Designing a minibinder against a DUF2845 domain-containing protein from Eubacteriales

Target sequence: MTYWGWLLVGIALLLTALSGTQTSLCQRMRSIPVYRGLTYWEVQQIAKAAPTSITPCGEDTIRRWVSGRYQIALRFNRYDVCLGVEEEIDG

Starting binder: SPEEEEELEELEEILTEQLRPLGKILDILYKIADILKNRGGSGELIAIVEILEEIIEQRLEILHIEHRRVRERREENQ

Co-folded model of the target and the binder:
């Protein structure tokens, strides 16, 4: 149980966490099962990013994520339940 | 029953109102972390923000289970 053993474990854990954060927004958002009625906070934890813009639409809310050329807008009802994809642009 | 549906609707509204502030806090934390990473902020500050993200995510996970149960019960009534 050496000091270098502890350092290596810490470095490995950090590198694993950094690798997880390198997944693109496009990959994460495309994995969302939009027809399952996910809540906003479930979508939020998949996205790991705040929406770029939030637009109220009556009782609904449209939340948009933008990263480079990729954009996706999801519509949520007044209970923050995802109703589906409002718009998706990849390109 | 109509009485059960009214109770479930009220409960879902209450749970949604409890979850919203946590979601807003997590959005802010994600934005702060992004700003720190893009501007070369200290690794220590980034780590602190990411720990706070984890804490809020855990709180959301606990509360969302009840919200999902209420939603499923309401869908059965429809």
């Amino acid at each position: 149980m050496t000091y270098w053993g502890w350092l290596l474990v810490g470095i490995a854990l950090l590198l694993t966490a950094l690798s997880g954060t390198q997944t693109s927004l496009c990959q994460r958002m495309r994995s969302i099962p939009v027809y399952r009625g996910l809540t906003y906070w479930e979508v939020q934890q998949i996205a790991k990013a705040a929406p770029t813009s939030i637009t109220p639409c009556g009782e609904d809310t449209i939340r948009r994520w933008v990263s480079g050329r990729y954009q996706i807008a999801l519509r949520f009802n007044r209970y923050d339940v995802c109703l589906g994809v409002e718009e998706e642009i990849d390109g | 029953s109509p009485e059960e549906e009214e109770e479930l609707e009220e409960l879902e509204e209450i749970l949604t109102e409890q979850l919203r502030p946590l979601g807003k806090i997590l959005d802010i934390l994600y934005k702060i972390a992004d700003i720190l990473k893009n501007r070369g902020g200290s690794g220590e500050l980034i780590a602190i923000v990411e720990i706070l993200e984890e804490i809020i995510e855990q709180r959301l996970e606990i509360l969302h289970i009840e919200h999902r149960r209420v939603r499923e019960r309401r869908e059965e009534n429809q």

All structures here are computed, and each effect on binding is a judgment from how a prediction model rates the interface, not a measurement.

The first design combines E12→V, E13→T and L19→M in the binder's first helix with R71→N in its second, and ranks far below the starting binder, our initial parent. V12 still rests on target Y79 and M19 on target W41, and binder E9 gains a hydrogen bond to Y79. But T13 loses the salt bridge to target R78, and N71 gives up both a hydrogen bond to the target's G37 backbone and packing on V81. Either loss could matter.

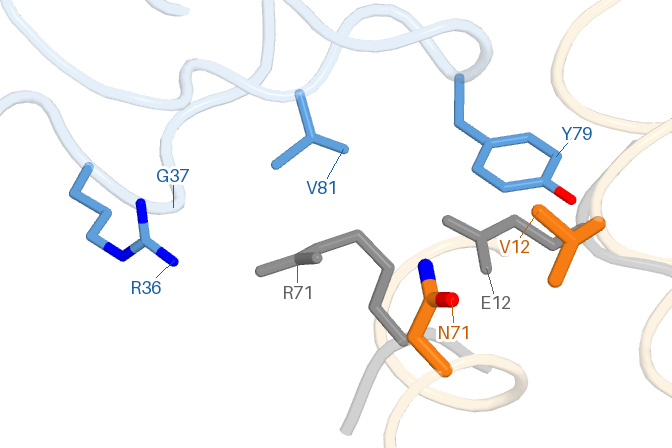
R71→N and E12→V near target G37, Y79 and V81, with old side chains gray, new ones orange and target residues blue. Each close-up shows one of several predicted models, with close polar atoms joined by dashes; the text follows the consensus of the predictions, so the two can differ.

R71→N alone is predicted to be tolerated, ranking level with the parent, which we keep. The G37 hydrogen bond goes, but here N71 still reaches target V81, and binder H67 picks up target T39 and the Y79 backbone. So this change by itself does not account for the previous drop.

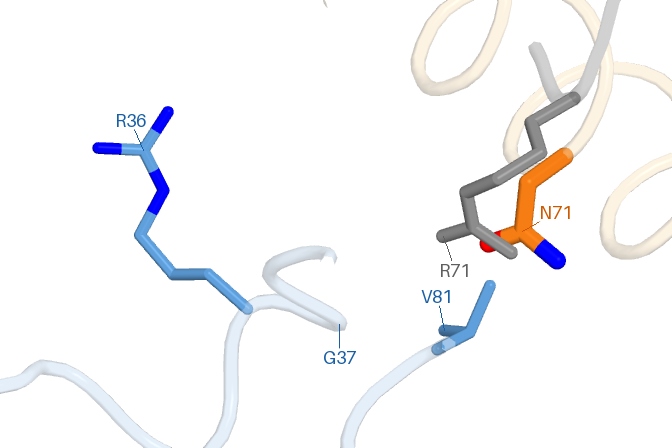
R71→N beside target R36, G37 and V81.

E12→D is predicted to be severely damaging, and the model cannot place the binder with confidence. In the parent, E12 lies against target Y79. Aspartate keeps the charge but is a methylene shorter, so I suspect the ring needs the glutamate's aliphatic stretch.

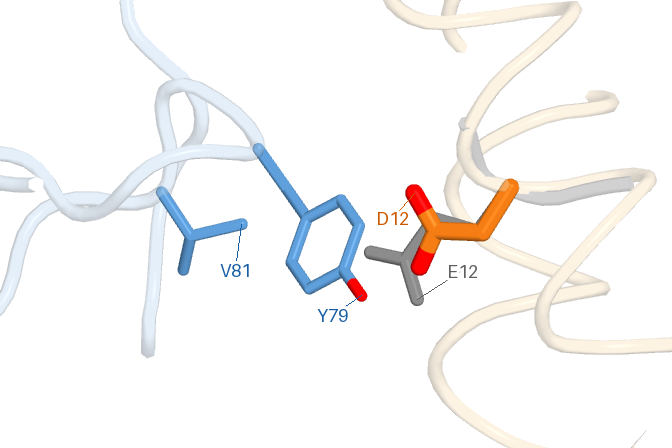
E12→D laid onto the parent's pose, with target Y79 and V81.

Together, E13→P, L26→G, Y30→K and L60→A rank far lower and give no reliable complex. The original residues contact target R78 and Y79, Q44, the Q44/K48/A49 patch, and W41, respectively. Proline and glycine also tend to weaken a helix, so there are several possible culprits.

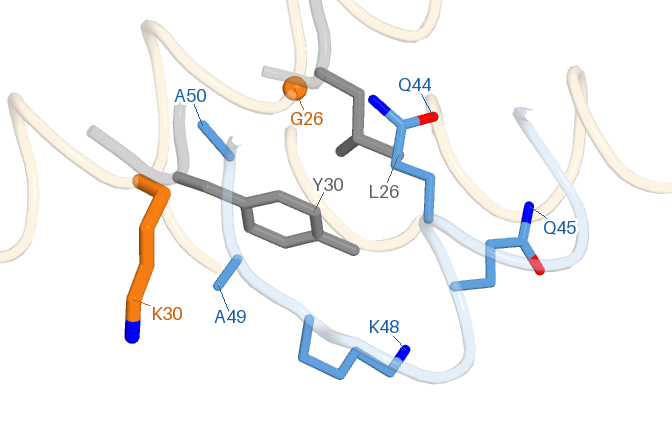
Y30→K and L26→G laid onto the parent's pose, near target Q44, K48 and A49.

D27→W is predicted to destabilize the complex greatly, leaving the docking uncertain. The parent's aspartate, midway along the first helix, hydrogen-bonds to target Y40 and Q44 and touches A50. Tryptophan cannot accept those bonds and is probably too bulky for the space.

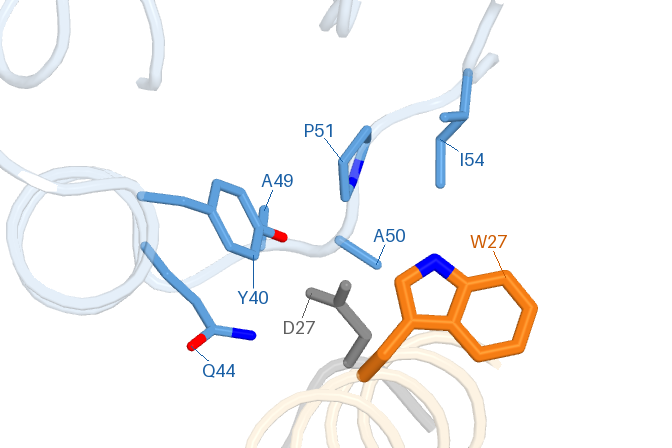
D27→W laid onto the parent's pose, among target Y40, Q44 and A50.

A design with E12→F, E13→K, G23→D and R74→N falls far below the parent, without a trustworthy pose. K13 reverses the charge that paired with target R78, and D23 adds a carboxylate where the binder's backbone hydrogen-bonds to target Q44. Both are plausible liabilities, though neither is isolated.

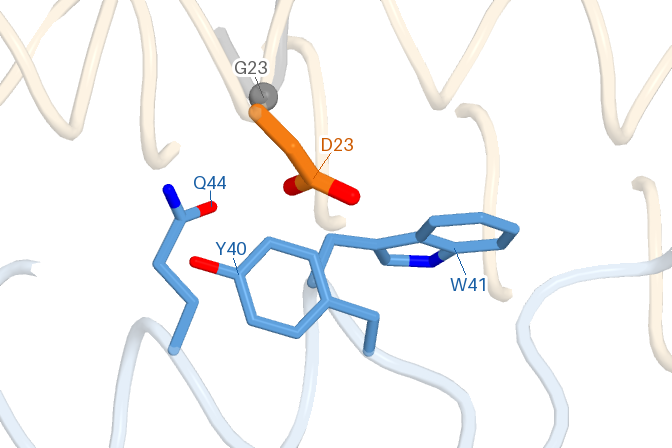
G23→D laid onto the parent's pose, facing target Y40, W41 and Q44.

The set E12→Q, Y30→I, E61→T and R74→K is predicted to be very damaging, and no convincing arrangement emerges. Binder E61 and R74 have little or no target contact in the parent. Suspicion therefore falls on position 12, against target Y79, and position 30, where a β-branched side chain replaces the ring covering target Q44, K48 and A49.

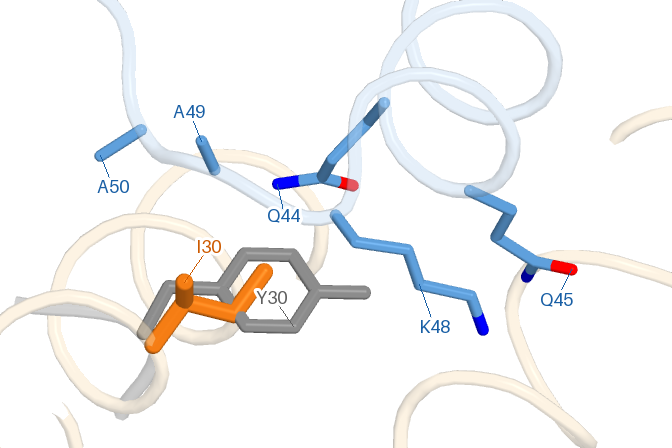
Y30→I laid onto the parent's pose, near target Q44, K48 and A49.

With E12→W, E13→Q, D27→S and Y30→F, the binder ranks much lower and has no dependable placement. Glutamine cannot form the salt bridge to target R78, and serine may be too short to reach Y40 and Q44. Whether the new aromatics at 12 and 30 contribute is unclear.

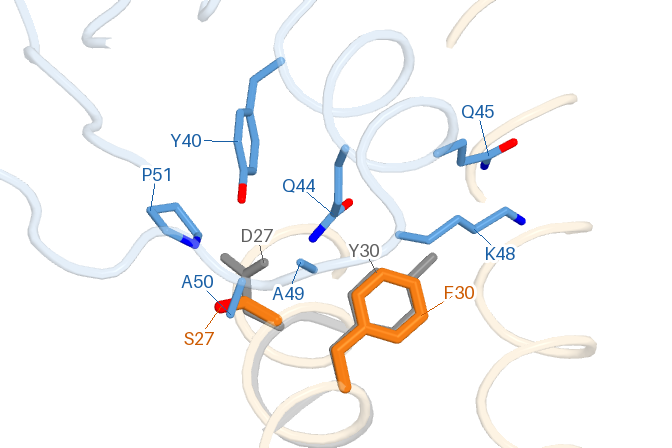
D27→S and Y30→F laid onto the parent's pose, with target Y40, Q44, K48 and A50.

Combining E12→W, Y30→E, E57→T and L60→V is predicted to destabilize the complex sharply, with the binding mode unresolved. In the second helix, T57 cannot keep the salt bridge to target K48, and V60 offers less reach toward target W41. E30 might in principle pair with K48, but nothing suggests that it compensates.

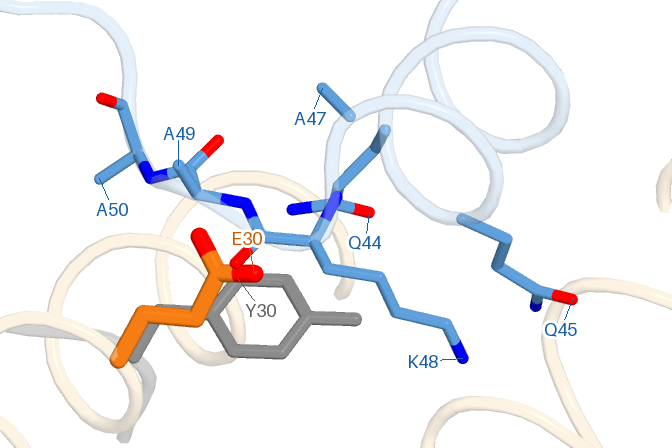
Y30→E laid onto the parent's pose, beside target Q44, K48 and A49.

E9→R ranks lower, though less drastically. The parent's glutamate, early in the first helix, forms a salt bridge with target R78, whereas the arginine only grazes Y79. Replacing an opposite charge with a like one is the likely cost.

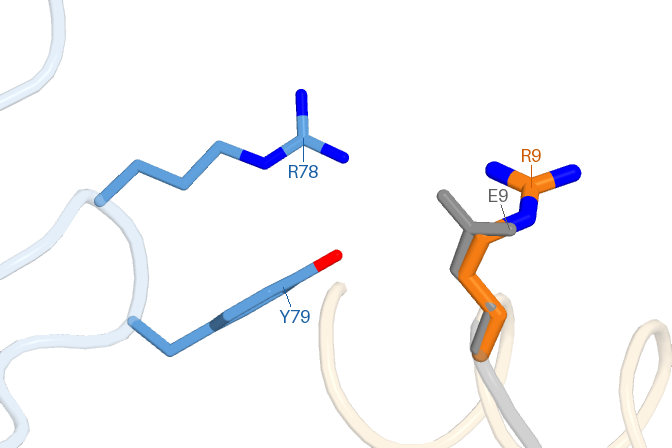
E9→R near target R78 and Y79.

The changes E13→I, T16→S, R68→Y and R71→K are predicted to do heavy damage, and the model settles on no clear complex. Isoleucine removes a charged partner for target R78, and serine takes a methyl group from a residue lying on target Y79. Since position 71 accepted asparagine and R68 only brushes target E42, I lean toward the first-helix changes as the cause.

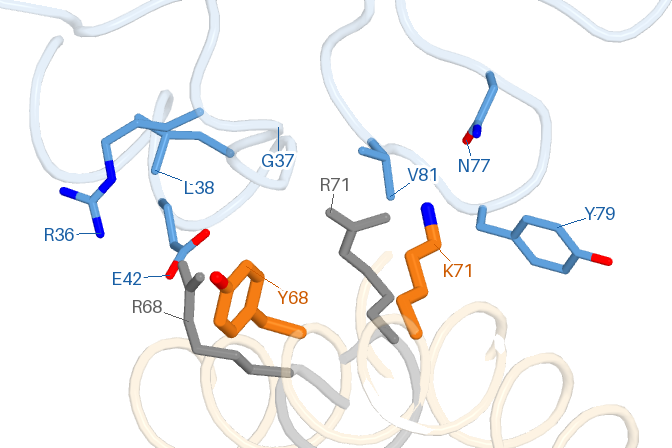
R71→K and R68→Y laid onto the parent's pose, near target G37, E42 and V81.

Y30→L on its own ranks far lower, with no credible pose. The tyrosine spreads across target Q44, K48 and A49, and the smaller leucine presumably covers less of that surface than this parent needs.

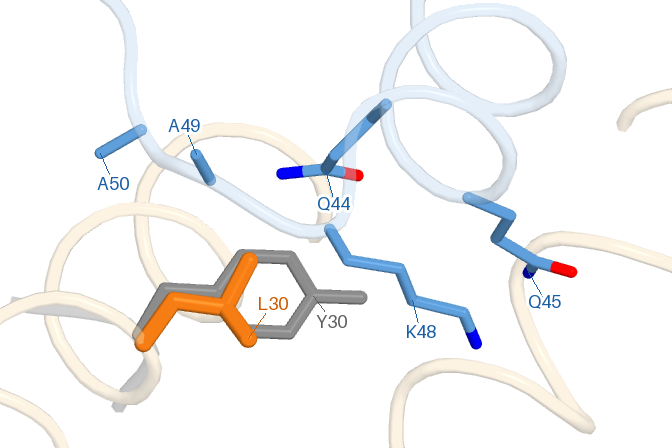
Y30→L laid onto the parent's pose, against target Q44, K48 and A49.

G23→T is predicted to stabilize the complex, and this design becomes the parent. Glycine offered only a backbone hydrogen bond to target Q44. Threonine keeps it and adds packing against Y40 and Q44, while binder D27 now also leans on Y40. A small side chain seems to fill space that glycine left empty.

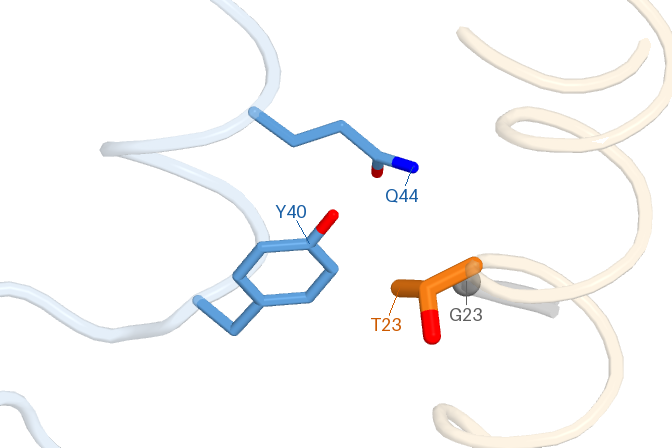
G23→T beside target Y40 and Q44.

On this parent, E9→D, L26→Y, K37→Y and E57→R rank far lower, and the placement becomes unreliable. R57 puts a positive charge by target K48, D9 shortens the reach to target R78, and Y26 may crowd Q44. Binder K37 had no consistent target contact to lose.

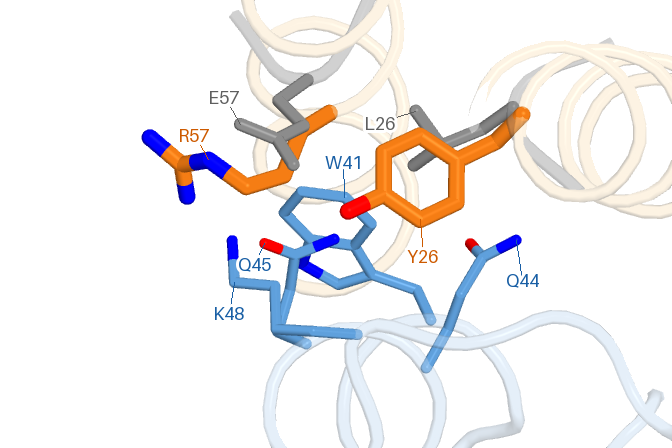
L26→Y and E57→R laid onto the parent's pose, near target W41, Q44 and K48.

E12→M, Y30→L, E57→N and H67→F together are predicted to be advantageous, and all are carried into a new parent. M12 keeps the packing on target Y79. N57 trades the K48 salt bridge for hydrogen bonds to target W41 and Q45. F67 settles against target T39, Y79 and V81, where histidine made only glancing contact, and binder H64 gains a hydrogen bond to T39. Meanwhile binder E13 leaves Y79 and R71 leaves V81.

L30 holds target K48 and A49 but loses Q44. The same change was very damaging alone, so its effect appears to depend on context, perhaps because T23 and the new second-helix contacts now share the load. No single change can be credited with the gain.

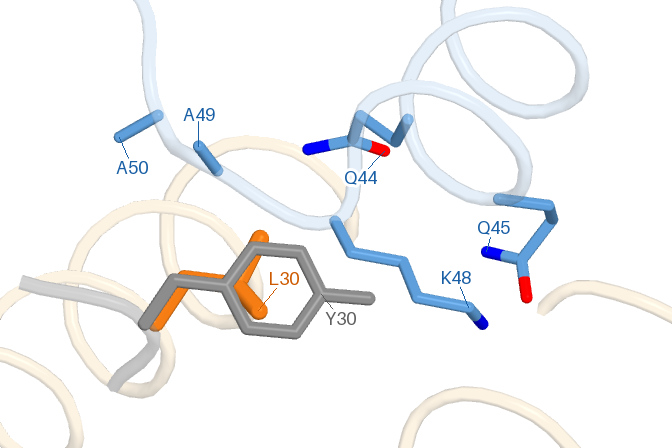
Y30→L beside target Q44, K48 and A49.

R68→K leaves the ranking essentially unchanged, so the parent keeps its arginine. The lysine forms a salt bridge with target E42, which the arginine only skimmed. The added contact brings no evident gain, possibly because a peripheral ion pair competes with water.

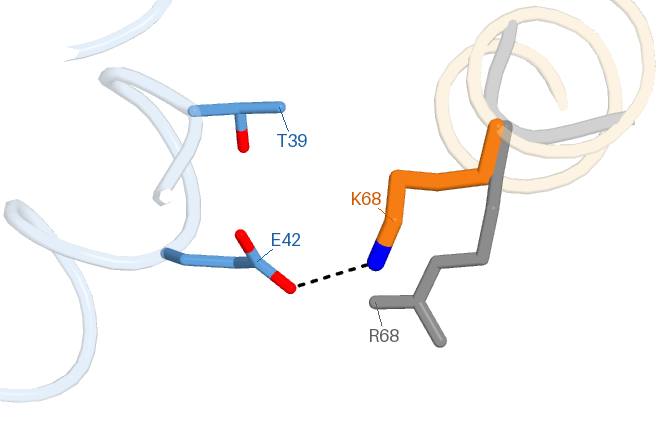
R68→K near target T39 and E42.

The best design carries E12→M, G23→T, Y30→L, E57→N and H67→F. It ranks far above the starting binder, with a confidently predicted interface.

Final binder: SPEEEEELEELMEILTEQLRPLTKILDILLKIADILKNRGGSGELIAIVEILEEIINQRLEILHIEFRRVRERREENQ

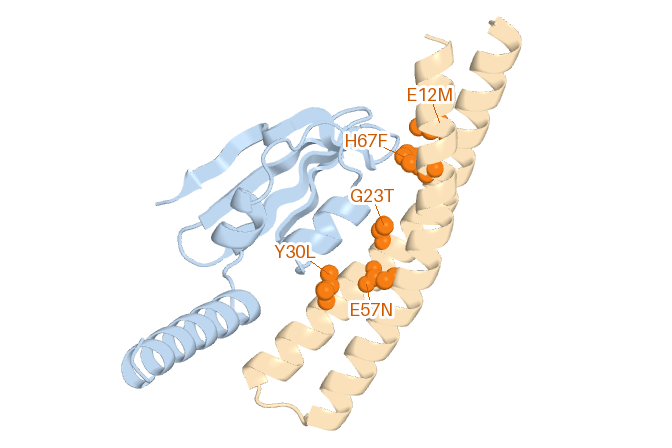
The final complex, with the target pale blue, the binder pale orange and the side chains that differ from the start as orange spheres.

For this target, the predictions favor a binder that covers the aromatics Y40, W41 and Y79 and places polar partners around them. On the binder's first helix, that means acidic E9 and E13 facing target R78, R20 paired with target D80, and T16 plus a long unbranched side chain at 12, methionine or glutamate, against Y79. Further along, they favor a small threonine at 23 and aspartate at 27 against target Y40 and Q44, with L26 alongside. Position 30 covers target K48 and A49, with leucine accepted only in the remodeled interface.

On the second helix, the favored arrangement surrounds target W41 with N57, L60, E61 and H64, and sets F67 against target T39, Y79 and V81, although none of these is tested singly. Binder positions 68 and 71 look more forgiving. The predictions argue most directly against a positive charge at 9, a shortened side chain at 12 and a bulky aromatic at 27. Every design that replaces E13 also ranks far lower, though always alongside other changes.